Client: The target is an AraC/XylS-type helix-turn-helix domain-containing protein from Paenibacillus, and the binder is an antibody Fv, numbered sequentially along each chain.

Target: MTANHLSYVFKTQLGVTIHNYLKHVRIEQAKLRIFQGSQNLTEIAEDVGFSSIHLFSRTFKANVGVMPSKFAAIDSTSINK

Starting design: VH: EVQLQQSGAELVKPGSSVKISCKTSGDFSIFYTMNWVKQSHGKSLEWIGNIDPGSGDTRYNQKFKGKATLTVDKSSSTAYIQLNSLTSEDSAVYYCARSASGPFSSPLGFFSYWGQGTTLTVSS VL: DIVMTQSPASLSASVGDTVTITCRASEFIRKRLTWYQQKQGGSPQLLVYAANILADAVPSRFSGSGSGTQFSLKINRLQPEDFGTYYCQHDKDGLTAFGGGTKLEIK

This is the structural model for those sequences.
Amino acid sequence: MTANHLSYVFKTQLGVTIHNYLKHVRIEQAKLRIFQGSQNLTEIAEDVGFSSIHLFSRTFKANVGVMPSKFAAIDSTSINK
Amino acid sequence: EVQLQQSGAELVKPGSSVKISCKTSGDFSIFYTMNWVKQSHGKSLEWIGNIDPGSGDTRYNQKFKGKATLTVDKSSSTAYIQLNSLTSEDSAVYYCARSASGPFSSPLGFFSYWGQGTTLTVSS
Amino acid sequence: DIVMTQSPASLSASVGDTVTITCRASEFIRKRLTWYQQKQGGSPQLLVYAANILADAVPSRFSGSGSGTQFSLKINRLQPEDFGTYYCQHDKDGLTAFGGGTKLEIK
Repeated sequence: MTANHLSYVFKTQLGVTIHNYLKHVRIEQAKLRIFQGSQNLTEIAEDVGFSSIHLFSRTFKANVGVMPSKFAAIDSTSINK
Repeated sequence: EVQLQQSGAELVKPGSSVKISCKTSGDFSIFYTMNWVKQSHGKSLEWIGNIDPGSGDTRYNQKFKGKATLTVDKSSSTAYIQLNSLTSEDSAVYYCARSASGPFSSPLGFFSYWGQGTTLTVSS
Repeated sequence: DIVMTQSPASLSASVGDTVTITCRASEFIRKRLTWYQQKQGGSPQLLVYAANILADAVPSRFSGSGSGTQFSLKINRLQPEDFGTYYCQHDKDGLTAFGGGTKLEIK
């Protein structure tokens, strides 16, 4: 099975490219680190594998729907109940 | 970057069915709940329901159960609403809208991205 | 079902005015309250979420407030681009409903 065939099968079975699935995983890790509160956004972007804070922010917004700083402002106790 | 492109306006007869599409640009569509909203002329927005495109699980406003059916085609990143047994009261603009993603992969209930709307006219 | 009551239904104001729009929930919804702006001919757009967090690129002349059942959207120094219709929305318990809307018109 070639790499191109594997990528095609992945996309048709899951509805997302391997590349975008990996981006989604990185963004999910970023959300977790934001709520842990031990790192600034630049540190989080680097640790989850983005080459710049700007690319991180754009990818985060595309996935999450809001910028990382706006996500970090959410009080989880005000939305969890 | 994220864009929701809806199918064009529909003019249909009472009693028929219609299927409206909402295509998401980009490849993230399977991770994020898609919502449908009705706006009648001179009336407020009404939430119809949503679909989790990964699982296919749906949730409906009770008012629209039996009227609306939500589906998704993962390979084309397209969500659909089918409206059945159409009457003039179904004439409205229909929007698709994507939920924001919340902590722990649950959706937030507010809508960050909206389609351009699809006008449905049901006339005799 | 949680009913969202918006007031006023319509409002006339001049450029430069400050206005306040209110939204009341029939049940306690904490801060699960969102505001949308819809300009004529356009789709609703996210303006404020979690009661008081401005969406991306929203000017600071907008502010949201409230918790529980009583919520407000305040717009300072109205600009020509601010005229349109504003909707509140709750999203409690995986369900959602919108307020009836407030049409903001130029005087």

How does the antibody sit?

Consultant: All structures and binding effects here are computed, not measured, and could be mistaken. Heavy-chain CDR-H1 lies against target V16, Y21, H24 and N63. CDR-H3 reaches hydrophobic target L32, F35 and F71 and hydrogen-bonds to the target backbone around A62 to G65. Light-chain Y49 and CDR-L2 cover the target from V66 to I74, while light-chain D56 forms a salt bridge with target K61.

Client: How would you characterise the impact of heavy-chain F28H on the bound state?

Consultant: It is predicted to be destabilised, so F28 stays. In CDR-H1, the phenylalanine rests against target N20 and N63, whereas histidine only grazes them and A62. Heavy-chain S101 also loses its hydrogen bonds to target K31 and V64. The smaller, more polar ring may fit this particular pose less well.

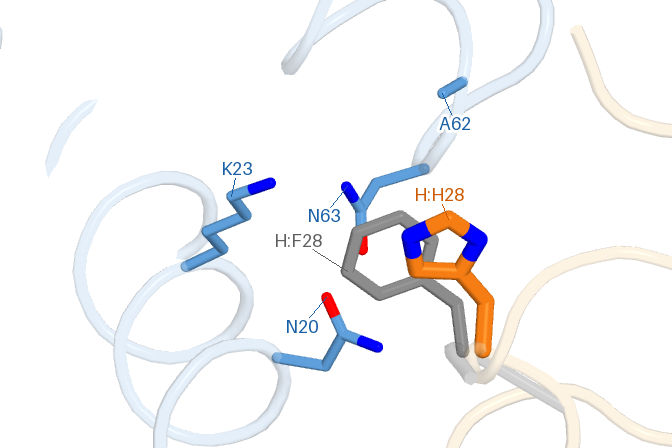
Heavy-chain F28H near target N20, K23, A62 and N63, with the old side chain gray, the new one orange and target residues blue. Throughout, dashed lines are the polar contacts of just the one model drawn; a bond that most other predictions lack is treated as absent in the text.

Client: What does light-chain Y49I mean for target engagement?

Consultant: Probably stronger engagement, making this the best design so far. Isoleucine keeps this framework position against target V66 and I74 but gives up tyrosine's hydrogen bond to the K70 backbone. The pose shifts: light-chain A50, I53 and D56 gain contacts while CDR-H1 loses some. A compact hydrophobic side chain may let CDR-L2 settle closer.

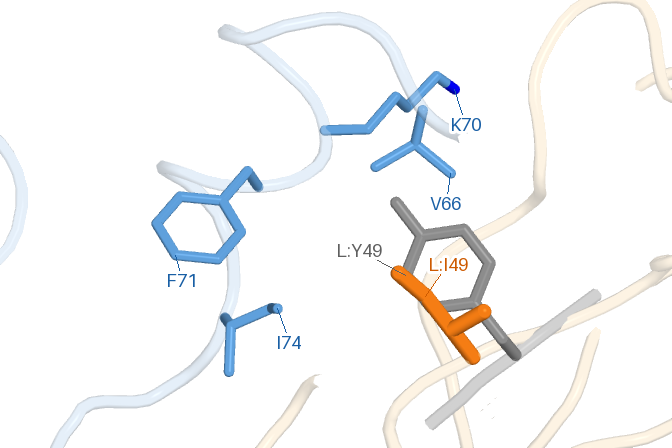
Light-chain Y49I beside target V66, K70, F71 and I74.

Client: True or false: adding light-chain L54F gives a variant that binds less tightly than the best design so far.

Consultant: True, as modelled, so L54 stays. Its backbone hydrogen-bonds to target K70, which the phenylalanine only brushes, and light-chain D56 loses contact with target V66. The bulkier ring may disturb how CDR-L2 lies.

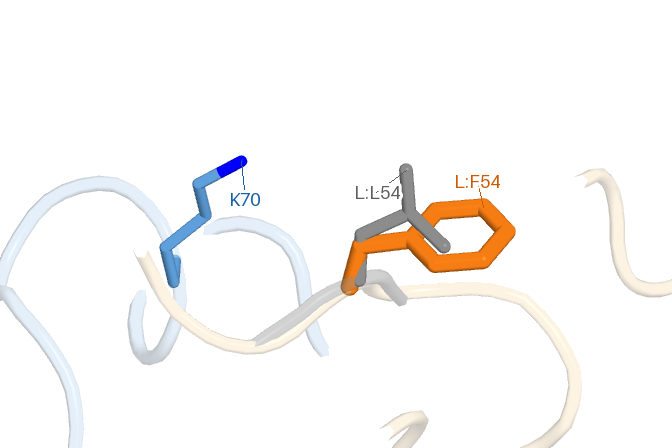
Light-chain L54F beside target K70.

Client: Should heavy-chain F28S go into the affinity-maturation round?

Consultant: It is optional; predicted binding seems unaffected, and F28 stays. In the shifted pose, the ring lies against target G15, while serine makes no lasting contact. Contacts elsewhere are both gained and lost. The ring apparently contributes little in this pose, which differs from the one F28H is judged against.

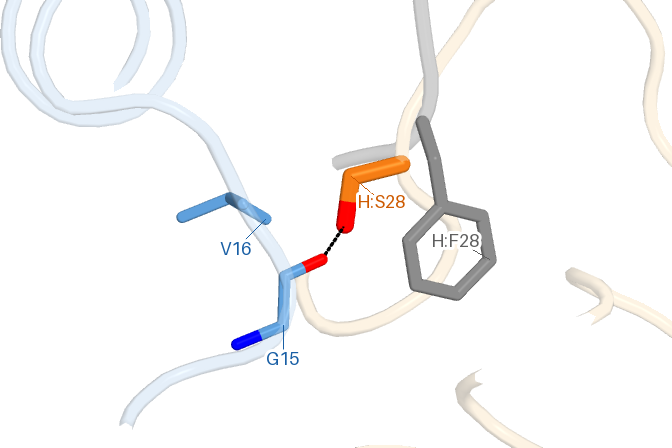
Heavy-chain F28S near target G15 and V16.

Client: How does heavy-chain S101T affect the bound state?

Consultant: It is predicted to be essentially unaltered, so serine stays. At this CDR-H3 position, both residues only skim target H24, E28 and K31. The extra methyl seems to find nothing to fill, and new CDR-H1 contacts around target G15 to T17 bring no clear benefit.

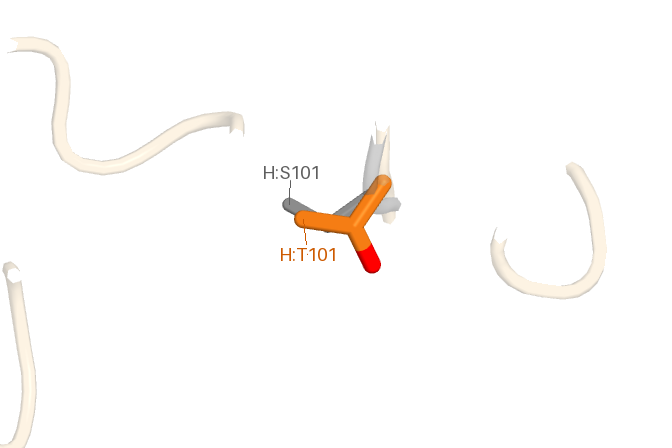
Heavy-chain S101T, with no target residue near enough to be drawn.

Client: Predict the consequence of light-chain I53L for engagement.

Consultant: Probably much weaker engagement, so I53 stays. In CDR-L2, isoleucine touches target K70 and A73, and leucine touches A73 and I74. That modest exchange hardly explains so large a drop. Leucine branches farther from the backbone, so shape may matter more than hydrophobicity here.

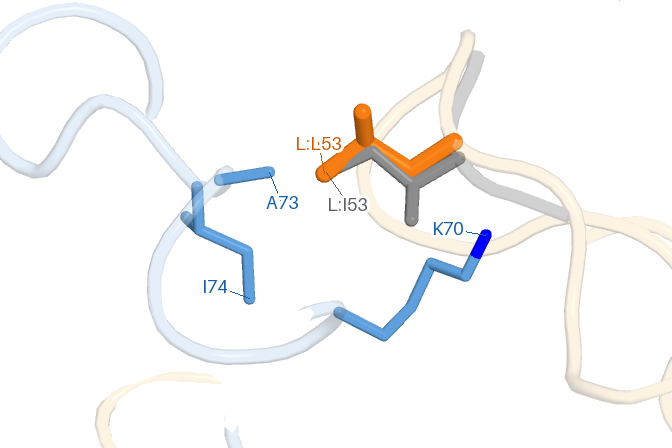
Light-chain I53L beside target K70, A73 and I74.

Client: True or false: the light-chain I53V variant binds less tightly than the best design so far.

Consultant: False; predicted binding is roughly equal, and isoleucine is kept. Valine preserves the contacts with target K70 and A73 and adds I74. Like isoleucine, it branches at the beta carbon, which suggests that this shape suits the target surface.

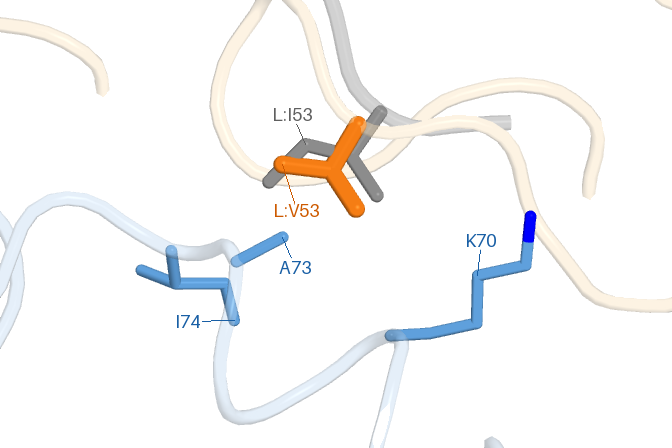
Light-chain I53V beside target K70, A73 and I74.

Client: Does light-chain R30K belong in affinity maturation?

Consultant: It is optional; binding is expected to be similar, and R30 stays. This CDR-L1 arginine touches target S78 and hydrogen-bonds to the T77 backbone. Lysine lies along target S78 to N80 and bonds to the N80 backbone instead. Either long, positive side chain seems able to find a partner near the target's C-terminus.

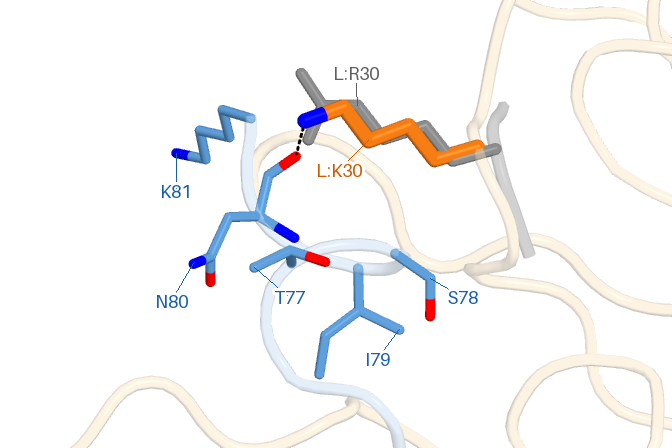
Light-chain R30K beside target T77 to K81.

Client: What is the impact of heavy-chain F31I on the bound state?

Consultant: The prediction leaves it about the same, so F31 stays. This CDR-H1 ring lies against target Y21 and H24, and isoleucine keeps only H24. The aromatic contact with Y21 looks dispensable.

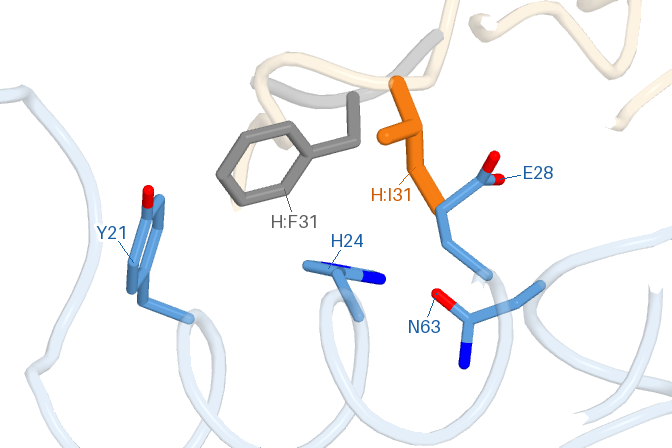
Heavy-chain F31I near target Y21, H24, E28 and N63.

Client: What would heavy-chain S112K do to engagement?

Consultant: Probably weaken it greatly, so S112 stays. This CDR-H3 serine sits against target G65, and with lysine the complex cannot be placed reliably. There are no new contacts to interpret, but a long, charged side chain may not fit so close to the target backbone.

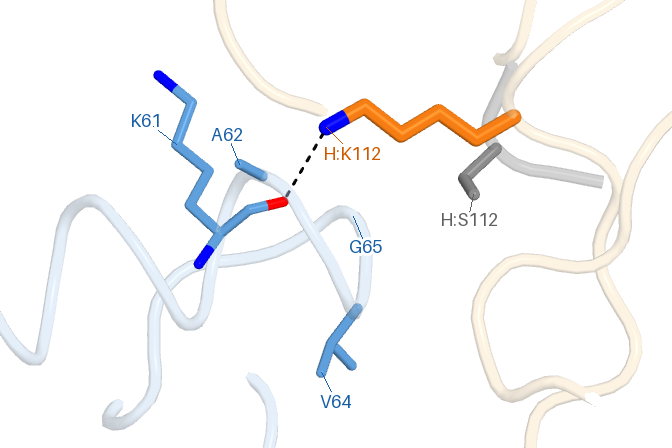
Heavy-chain S112K near target K61, A62, V64 and G65.

Client: True or false: the heavy-chain F31S variant binds less tightly than the best design so far.

Consultant: False; computed binding is about level, and F31 is kept. Serine replaces the ring's contacts at target Y21 and H24 with hydrogen bonds to H24 and N63, while heavy-chain I30 picks up Y21 and H24. Polar bonding and a neighbour's help may make up for the ring.

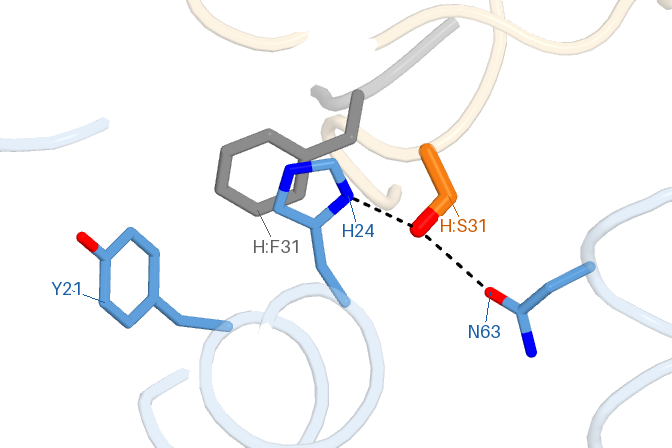
Heavy-chain F31S near target Y21, H24 and N63.

Client: Should heavy-chain F28I be taken into affinity maturation?

Consultant: It is optional, with no real change in predicted binding, so F28 stays. Phenylalanine rests on target G15, while isoleucine only skims G15 and V16, and heavy-chain D27 gains contacts with target K11, V16 and T17. As with serine, this pose seems to tolerate losing the ring.

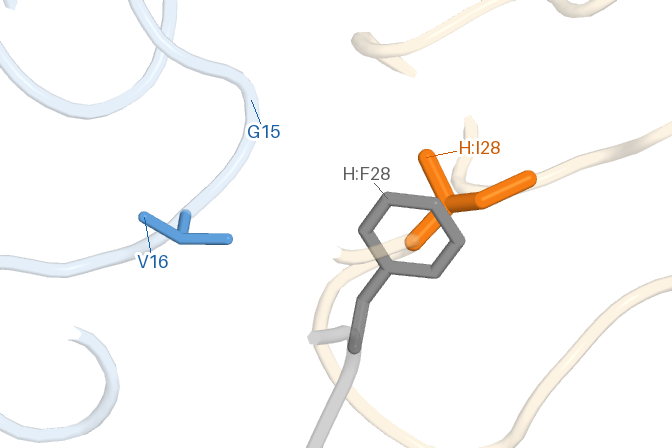
Heavy-chain F28I near target G15 and V16.

Client: How would you characterise the bound state with heavy-chain S101N?

Consultant: It is predicted to be stabilised, and this variant, which retains Y49I, becomes the best design so far. Serine only grazes target H24, E28 and K31, whereas the asparagine's backbone hydrogen-bonds to K31. Heavy-chain F28 also gains target K23 and N63, and heavy-chain F31 gains target V16. Since the new bond uses the backbone, asparagine may help by favoring a loop shape that serine and threonine do not.

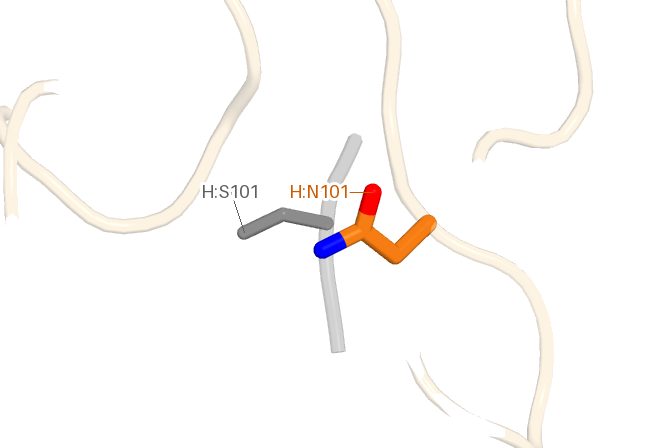
Heavy-chain S101N, with no target residue near enough to be drawn.

Client: What do you expect of light-chain I49T for engagement?

Consultant: Probably weaker engagement, so I49 stays. Isoleucine spans target V66 and I74, but threonine reaches only I74. It shares the beta branch, yet is likely too short and polar to cover this hydrophobic pair.

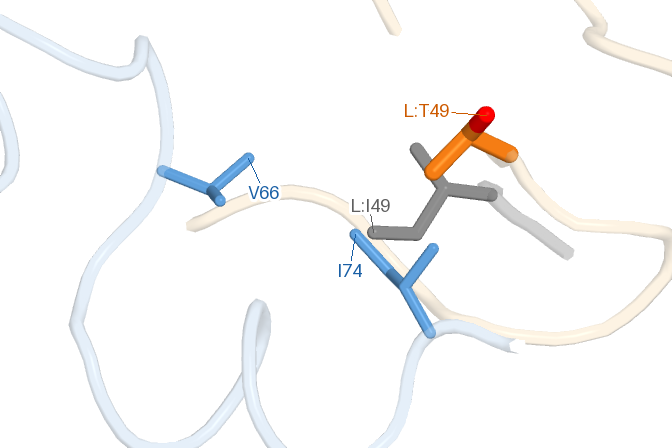
Light-chain I49T beside target V66 and I74.

Client: True or false: the heavy-chain F110W variant binds less tightly than the best design so far.

Consultant: True, by prediction, so F110 stays. This CDR-H3 phenylalanine only brushes target V64 and I74. Tryptophan hydrogen-bonds to the V64 backbone and presses against target F71 and I74. However, heavy-chain A100, P103 and F104 lose target V64, I79 and L32, respectively. The larger ring may win its contacts by displacing the rest of the loop.

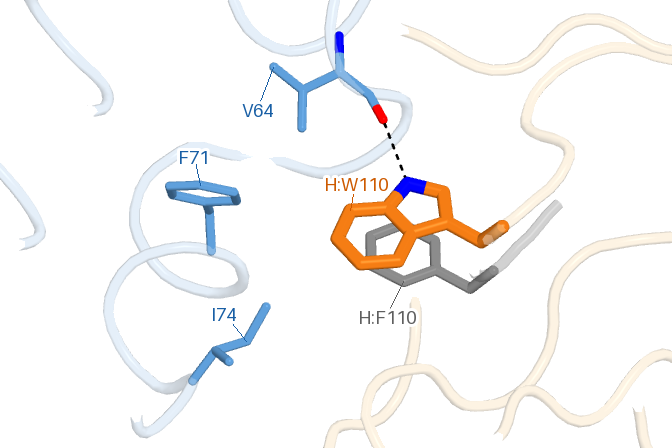
Heavy-chain F110W beside target V64, F71 and I74.

Client: Which design comes out best overall?

Consultant: The one carrying light-chain Y49I and heavy-chain S101N. It is predicted to bind far better than the starting design, with moderate confidence in the modelled interface.

Final design: VH: EVQLQQSGAELVKPGSSVKISCKTSGDFSIFYTMNWVKQSHGKSLEWIGNIDPGSGDTRYNQKFKGKATLTVDKSSSTAYIQLNSLTSEDSAVYYCARSANGPFSSPLGFFSYWGQGTTLTVSS VL: DIVMTQSPASLSASVGDTVTITCRASEFIRKRLTWYQQKQGGSPQLLVIAANILADAVPSRFSGSGSGTQFSLKINRLQPEDFGTYYCQHDKDGLTAFGGGTKLEIK

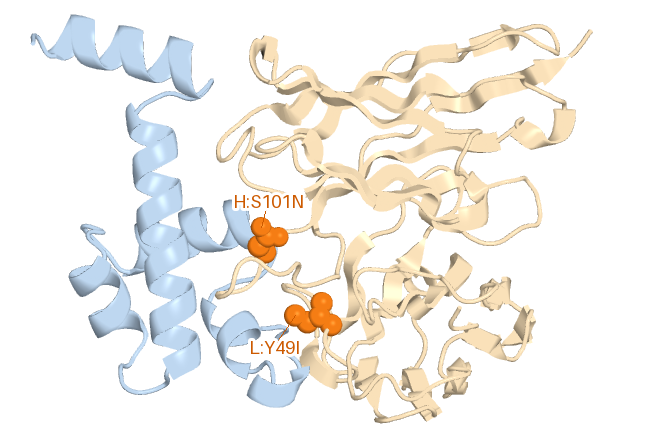
The whole final complex, with the target pale blue, the binder pale orange and the side chains that differ from the start shown as orange spheres.

Client: What does this target want from a binder?

Consultant: On the light chain, the predictions favor a compact hydrophobic residue at 49, with isoleucine covering target V66 and I74, and beta-branched isoleucine or valine at 53 against target K70, A73 and I74. They favor keeping L54, whose backbone bonds to target K70. Light-chain D56 supplies the salt bridge to target K61, though no variant tests it.

On the heavy chain, they favor asparagine at 101, with its backbone bonded to target K31, and a small serine at 112 against target G65. Heavy-chain P103 and F104, also untested, cover hydrophobic target L32 and F35.

Heavy-chain 31 and light-chain 30 appear tolerant. So does heavy-chain 28 before S101N is added, but in the final pose its ring nestles among target K23, H24, I27, T59, A62 and N63, so that freedom may not carry over.

The predictions disfavor light-chain I53L and heavy-chain S112K most strongly. They also argue against larger rings at light-chain 54 and heavy-chain 110, threonine at light-chain 49 and, in the starting pose, histidine at heavy-chain 28. Overall, they favor side chains that let the neighbouring loops stay seated over bulk that adds contacts only at its own position.